# A minibinder against the PH domain of Rho GTPase-activating protein 9

The starting design is a 76-residue minibinder that lays one of its strands against the PH domain of human Rho GTPase-activating protein 9.

Target sequence: EVEKSGLLNMTKIAQGGRKLRKNWGPSWVVLTGNSLVFYREPPPTAPSSGWGPAGSRPESSVDLRGAALAHGRHLSSRRNVLHIRTIPGHEFLLQSDHETELRAWHRALRTVIE

Starting design: EILAKRLEARIPKEKNDELEAIAERFAKENGVEVDLEYDNDRDGLVVITLRTDSGDEEELERLFKELKEKVEKLKQ

The two are predicted to dock like this:
Amino acid sequence: EVEKSGLLNMTKIAQGGRKLRKNWGPSWVVLTGNSLVFYREPPPTAPSSGWGPAGSRPESSVDLRGAALAHGRHLSSRRNVLHIRTIPGHEFLLQSDHETELRAWHRALRTVIE
Amino acid sequence: EILAKRLEARIPKEKNDELEAIAERFAKENGVEVDLEYDNDRDGLVVITLRTDSGDEEELERLFKELKEKVEKLKQ
């Protein structure tokens, strides 16, 4: 069951507690169950139905159980950023140029995490 | 008080490790934060953010000019 999906900008910032180089890129993000699943974003051309598990392989996924969620204001030069840190120490930032879209993601993620 | 200044630079990918070393050393030597953000969609561009927590704008400006000079030398 998919609770939310959409296009966001994403960068990893740590893996297992080790700091990573910030490298922003678009990602189709799917919140399902207690997981976030990240897909490589191809340029949209149409039809949008070509996106998703049947037509693509996820690039990565993370388990949100016990994760920490916060605003990422001091972790990036960008506006509208969320910071997620998972129990194994994987950290990443999610960002949108649209404040209302990021707020909706914040609410959906809080519901799953808290 | 946290103050920040940013610049964008076009850096050849083979020099990314050297840029990281410059940023890390500059941060340690001056007691400041230097943050680097790359962008997969923007060929070779990096956003470099200098952050200080002293609230001293004149010091921030001086340090920013020094950082810009080191980044410019790297491009050569």

On strand 2, binder Y38 forms backbone hydrogen bonds with target K22 and W24, and N40, in the following loop, bonds to target N23 and W24. Binder E37 hydrogen-bonds to target W24, S76 and S77, while D35 and D39 make salt bridges with target K22 and R78. From helix 1, binder D17 and E20 pair with target R21. On the flanking strands, binder R6 rests against target S77 and R51 bonds to the backbone of target S76.

Nothing here is measured in a lab: the structures are computed, and each effect is judged by how a prediction model rates the interface. Every mutant is made from, and compared with, the best design so far, called the template.

## The rim of the interface and helix 1

E33K leaves the prediction essentially unchanged. On strand 2, the binder's glutamate only grazes target H74, and the lysine finds no lasting partner. Charge seems to matter little this far out, and the template keeps E33.

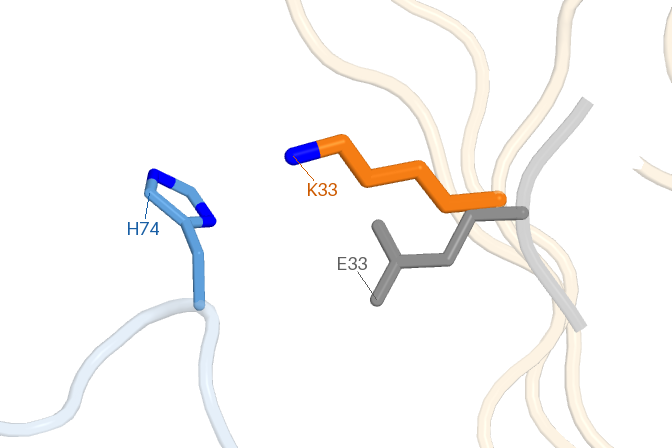
E33K beside target H74, with the old side chain in gray, the new one in orange and the target in blue. Only one of the repeated predictions is pictured each time, with dashes for its possible hydrogen bonds; the text goes by what most predictions agree on, which may be fewer bonds.

E20W scores below the template and is dropped. The glutamate on binder helix 1 both lies against target R21 and forms a salt bridge with it. Tryptophan still touches the arginine but has no charge, and its large ring apparently cannot make up for the lost pairing.

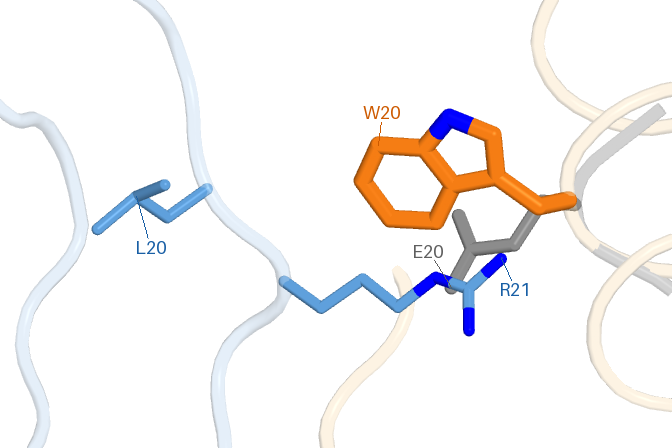
E20W with target L20 and R21.

## The loop facing target P26

D41V is predicted to stabilize the complex and becomes the template. The aspartate in this binder loop hardly reaches target P26, whereas valine packs against it. A proline ring offers a nonpolar surface and nothing for a carboxylate to pair with, so valine is probably the better match. The gain comes even though binder N40 loses a hydrogen bond to target N23.

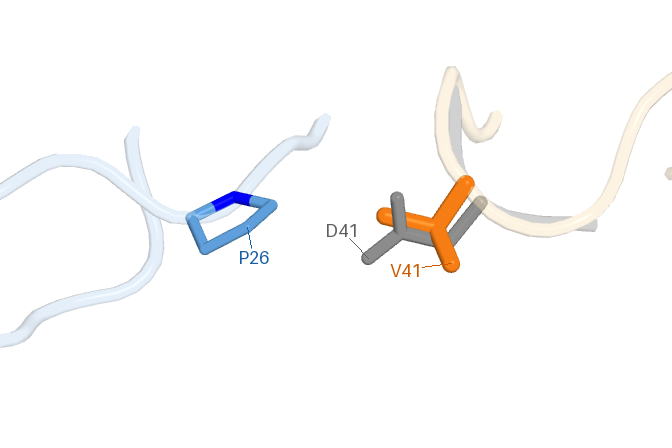
D41V with target P26.

## Strand 2 and the two helices

L36P has a neutral predicted effect and is not kept. Leucine and proline at this strand 2 position both just brush target K22. Proline often disrupts strands, but the model tolerates it here, although the salt bridge from binder E20 to target R21 disappears.

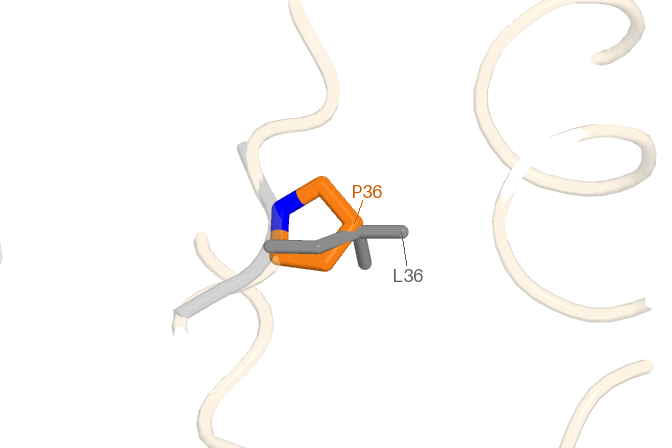
L36P, with no target residue near enough to draw.

E69A is predicted to be harmless, and the template stays as it is. Neither side chain on binder helix 2 holds a contact with the target. Elsewhere, binder R51 picks up the bond to the target S76 backbone also seen in the starting design, without evident benefit.

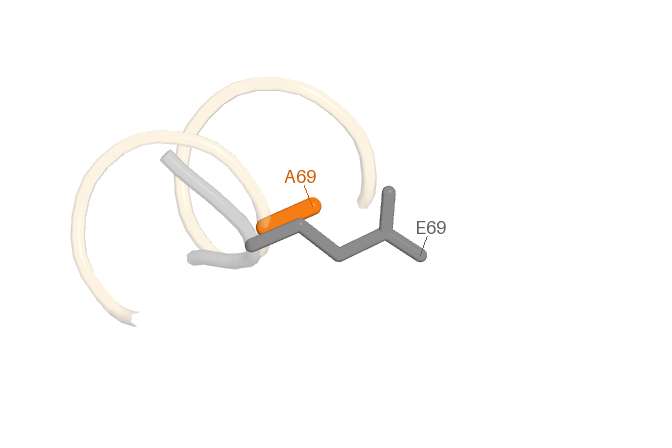
E69A, with no target residue in range.

For E20D the predicted effect is positive, and the edit is carried forward. Aspartate keeps the binder's salt bridge to target R21 while giving up the glutamate's packing. Together with the tryptophan result, this suggests that charge counts for more than bulk here. The shorter, less flexible side chain may hold that charge in a better position.

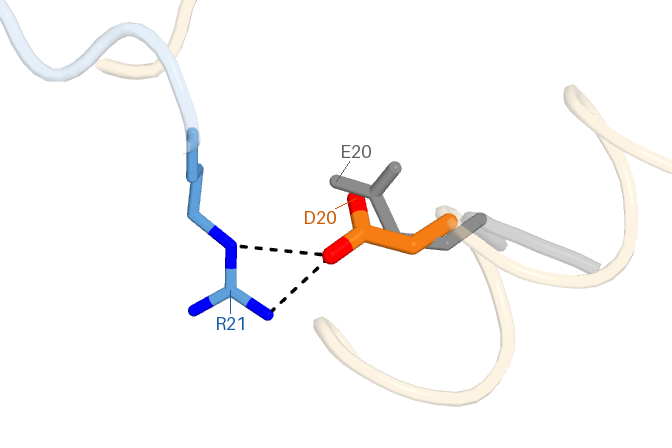
E20D with target R21.

## The sheet and target H74–S77

The mutant combining L7F, I22L, L36P and D43K scores above the template and replaces it. Binder positions 7 (strand 1), 22 (helix 1) and 43 (a loop) have no steady hold on the target before or after, and position 36 still only skims target K22.

The new contacts arise at other binder residues: I2 packs against target H74, R51 bonds to the H74 backbone, and Y38 settles against target K22. The edits may subtly change how the binder sits, but none can be credited individually, and L36P was neutral when tried alone on an earlier template.

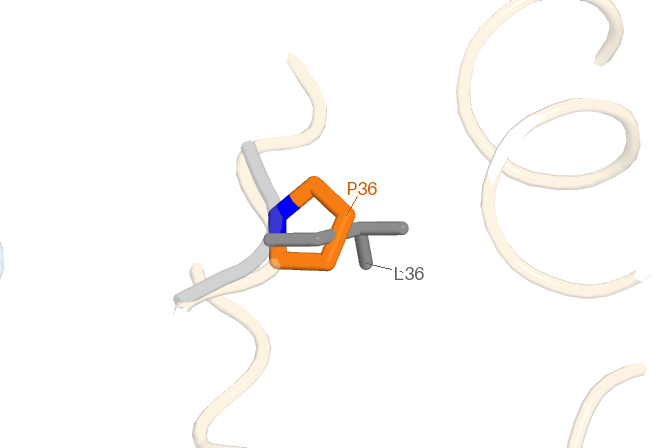
L36P in the combined mutant, with no target residue close enough to show.

R6I scores level with the template and is set aside. Isoleucine on binder strand 1 leans on target S77 as the arginine does, so that contact does not seem to need a charge. Binder R51 loses its bond to the target S76 backbone at no clear cost.

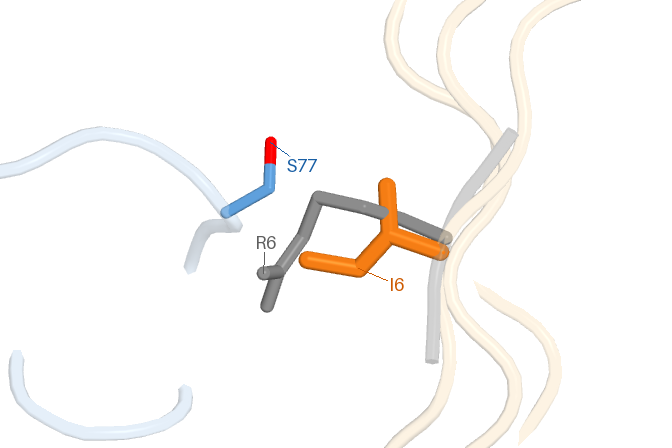
R6I with target S77.

Together, R6E, P36E, E37I and R51L are predicted to destabilize the complex severely, and they are discarded. The model can no longer place the binder with confidence. In the template, binder E37 hydrogen-bonds to target W24, S76 and S77, and binder R51 bonds to the backbone of target H74 and S76. Isoleucine and leucine side chains can do neither. The edits also reverse the charge beside target S77 and add an acid near target K22, so the cause cannot be pinned on any one.

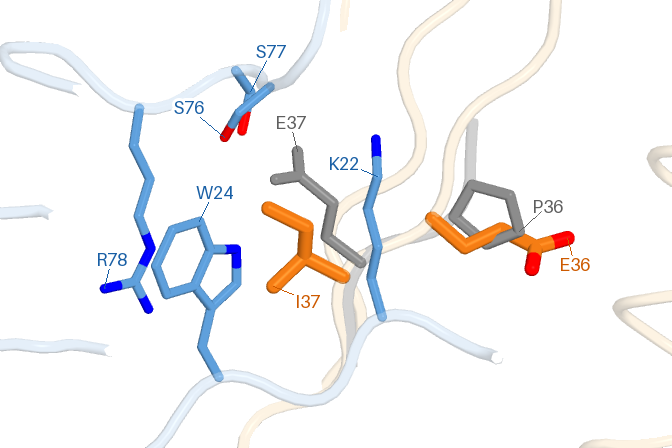
E37I and P36E, overlaid on the template's pose, with target K22, W24, S76, S77 and R78.

## Helix 1 and the face of strand 2

N16A makes no real difference to the prediction and is not adopted. Asparagine and alanine on binder helix 1 are both at the very limit of contact with target R21, so the amide probably contributes little.

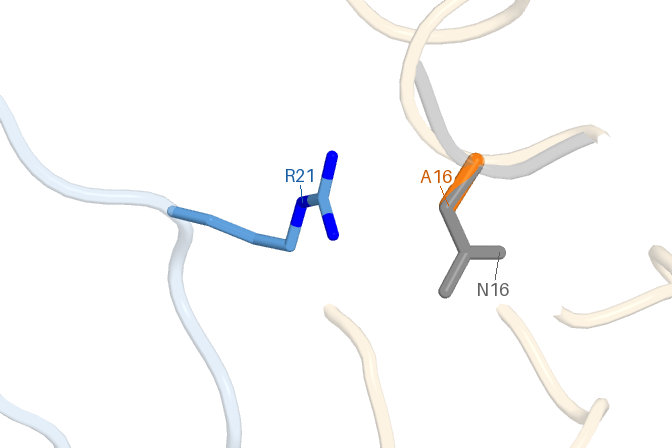
N16A with target R21.

E37R is predicted to be very harmful and is rejected. With only this edit, the model finds no reliable placement for the binder. The template's glutamate fits against target K22 and S76 and hydrogen-bonds to W24, S76 and both the side chain and backbone of S77. Arginine is longer, positive and a hydrogen-bond donor, so it likely suits neither the donors in this site nor the neighboring lysine.

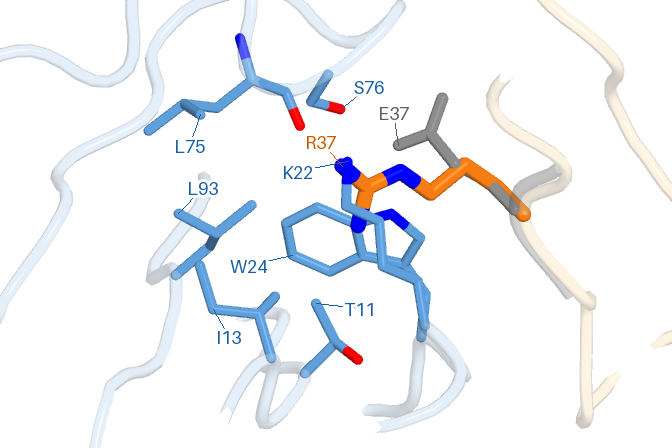
E37R, overlaid on the template's pose, among target residues including K22, W24, L75 and S76.

The mutant with R6K, N16I, E37F and V41I scores far below the template and is not carried forward. No dependable pose emerges, so its contacts cannot be read. The edits at binder positions 6 and 41, which face target S77 and P26, are conservative, and position 16 lies at the margin. Phenylalanine at 37 removes the glutamate's hydrogen bonds and is the likeliest cause, though it is not tested alone.

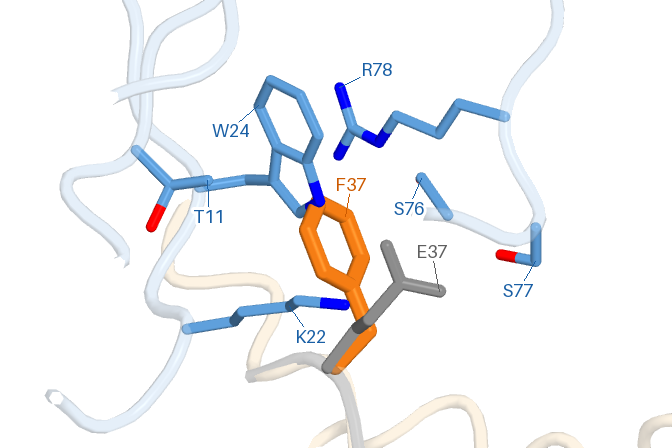
E37F, overlaid on the template's pose, with target T11, K22, W24, S76, S77 and R78.

## The outer surface

L60H is predicted to be harmless but brings no gain, so the template retains leucine. Neither residue at this position on binder helix 2 engages the target. The bond from binder R51 to the target H74 backbone drops out, another hint that R51's individual bonds are dispensable.

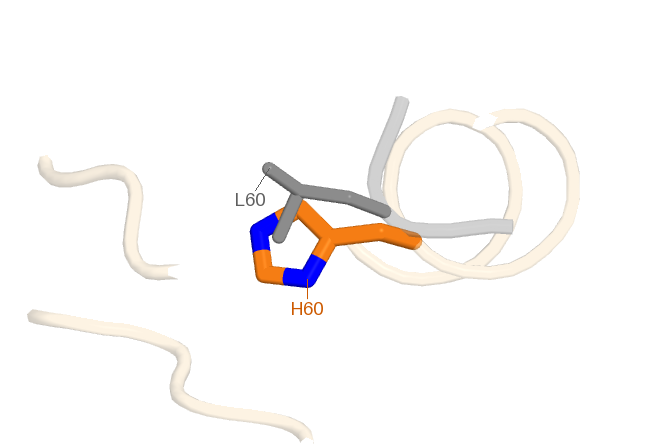
L60H, with no target residue nearby to draw.

The combination of E1D, K13S, N16A and V47T scores about the same as the template, which stands. Binder positions 1 and 13 make no persistent target contact in either form. Position 16 on helix 1 stays at the fringe of target R21, and position 47 on strand 3 at the fringe of target S77, so little changes at the interface.

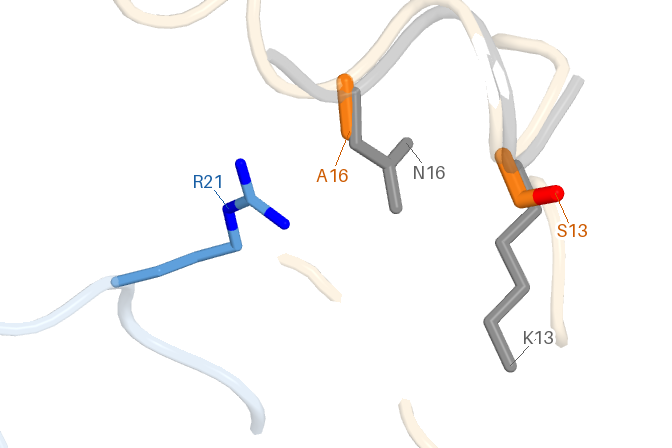
N16A and K13S with target R21.

## The acids facing target R21 and K22

For N16D, D35Q, E37Q and R51V together, the predicted effect is strongly negative, and the template is retained. The binder's position becomes uncertain in the model. Glutamine at 35 cannot form the salt bridge with target K22, and valine at 51 cannot reproduce the arginine's bonds to the target backbone. Glutamine at 37 keeps glutamate's shape but loses the charge and trades an acceptor for a donor. The result fits a need for glutamate there, although the accompanying edits prevent a firm conclusion.

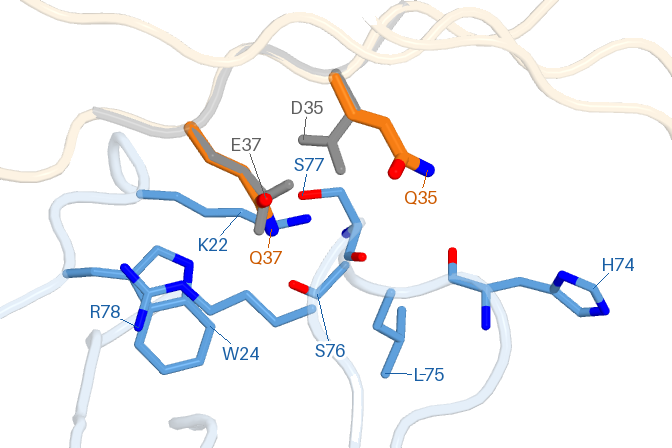
E37Q and D35Q, overlaid on the template's pose, with target K22, W24 and H74 through R78.

D20N is predicted to destabilize the complex and is not kept. Asparagine is nearly the same size as the binder's aspartate and lies against target R21, but the salt bridge is gone. As with tryptophan, contact without a negative charge appears to be a poor substitute.

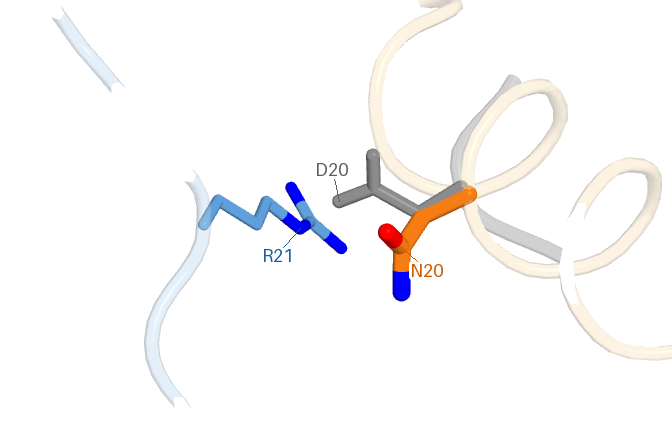
D20N with target R21.

## What the target wants

The best design is the template carrying L7F, E20D, I22L, L36P, D41V and D43K. It scores far above the starting design, with a confidently predicted interface.

Final design: EILAKRFEARIPKEKNDELDALAERFAKENGVEVDPEYDNVRKGLVVITLRTDSGDEEELERLFKELKEKVEKLKQ

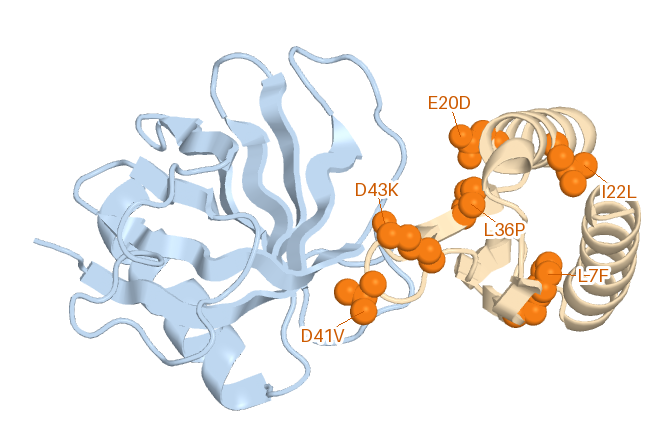
The final complex, with the target in pale blue, the binder in pale orange and side chains that differ from the start as orange spheres.

The predictions favor a binder strand that pairs with the target backbone at K22 and W24, here through Y38 and N40, and presents a glutamate at position 37 to target W24, S76 and S77. Every mutant that replaces this glutamate scores far lower, though only arginine is tested alone.

Around that core, the predictions favor acids facing the target's basic loop. Aspartate is the best residue tried at binder position 20, opposite target R21. Binder D17 and D35 also make salt bridges, with target R21 and K22, but their contributions are not isolated. Target P26 is better served by a small nonpolar side chain, valine at binder position 41, than by aspartate. Binder I2, R6 and R51 cover the target's H74–S77 loop, where position 6 also accepts isoleucine.

The edits to avoid, by these predictions, are those that replace binder E37 or remove the negative charge at position 20. The substitutions tried at peripheral positions such as 16, 33, 60 and 69 make little difference on their own.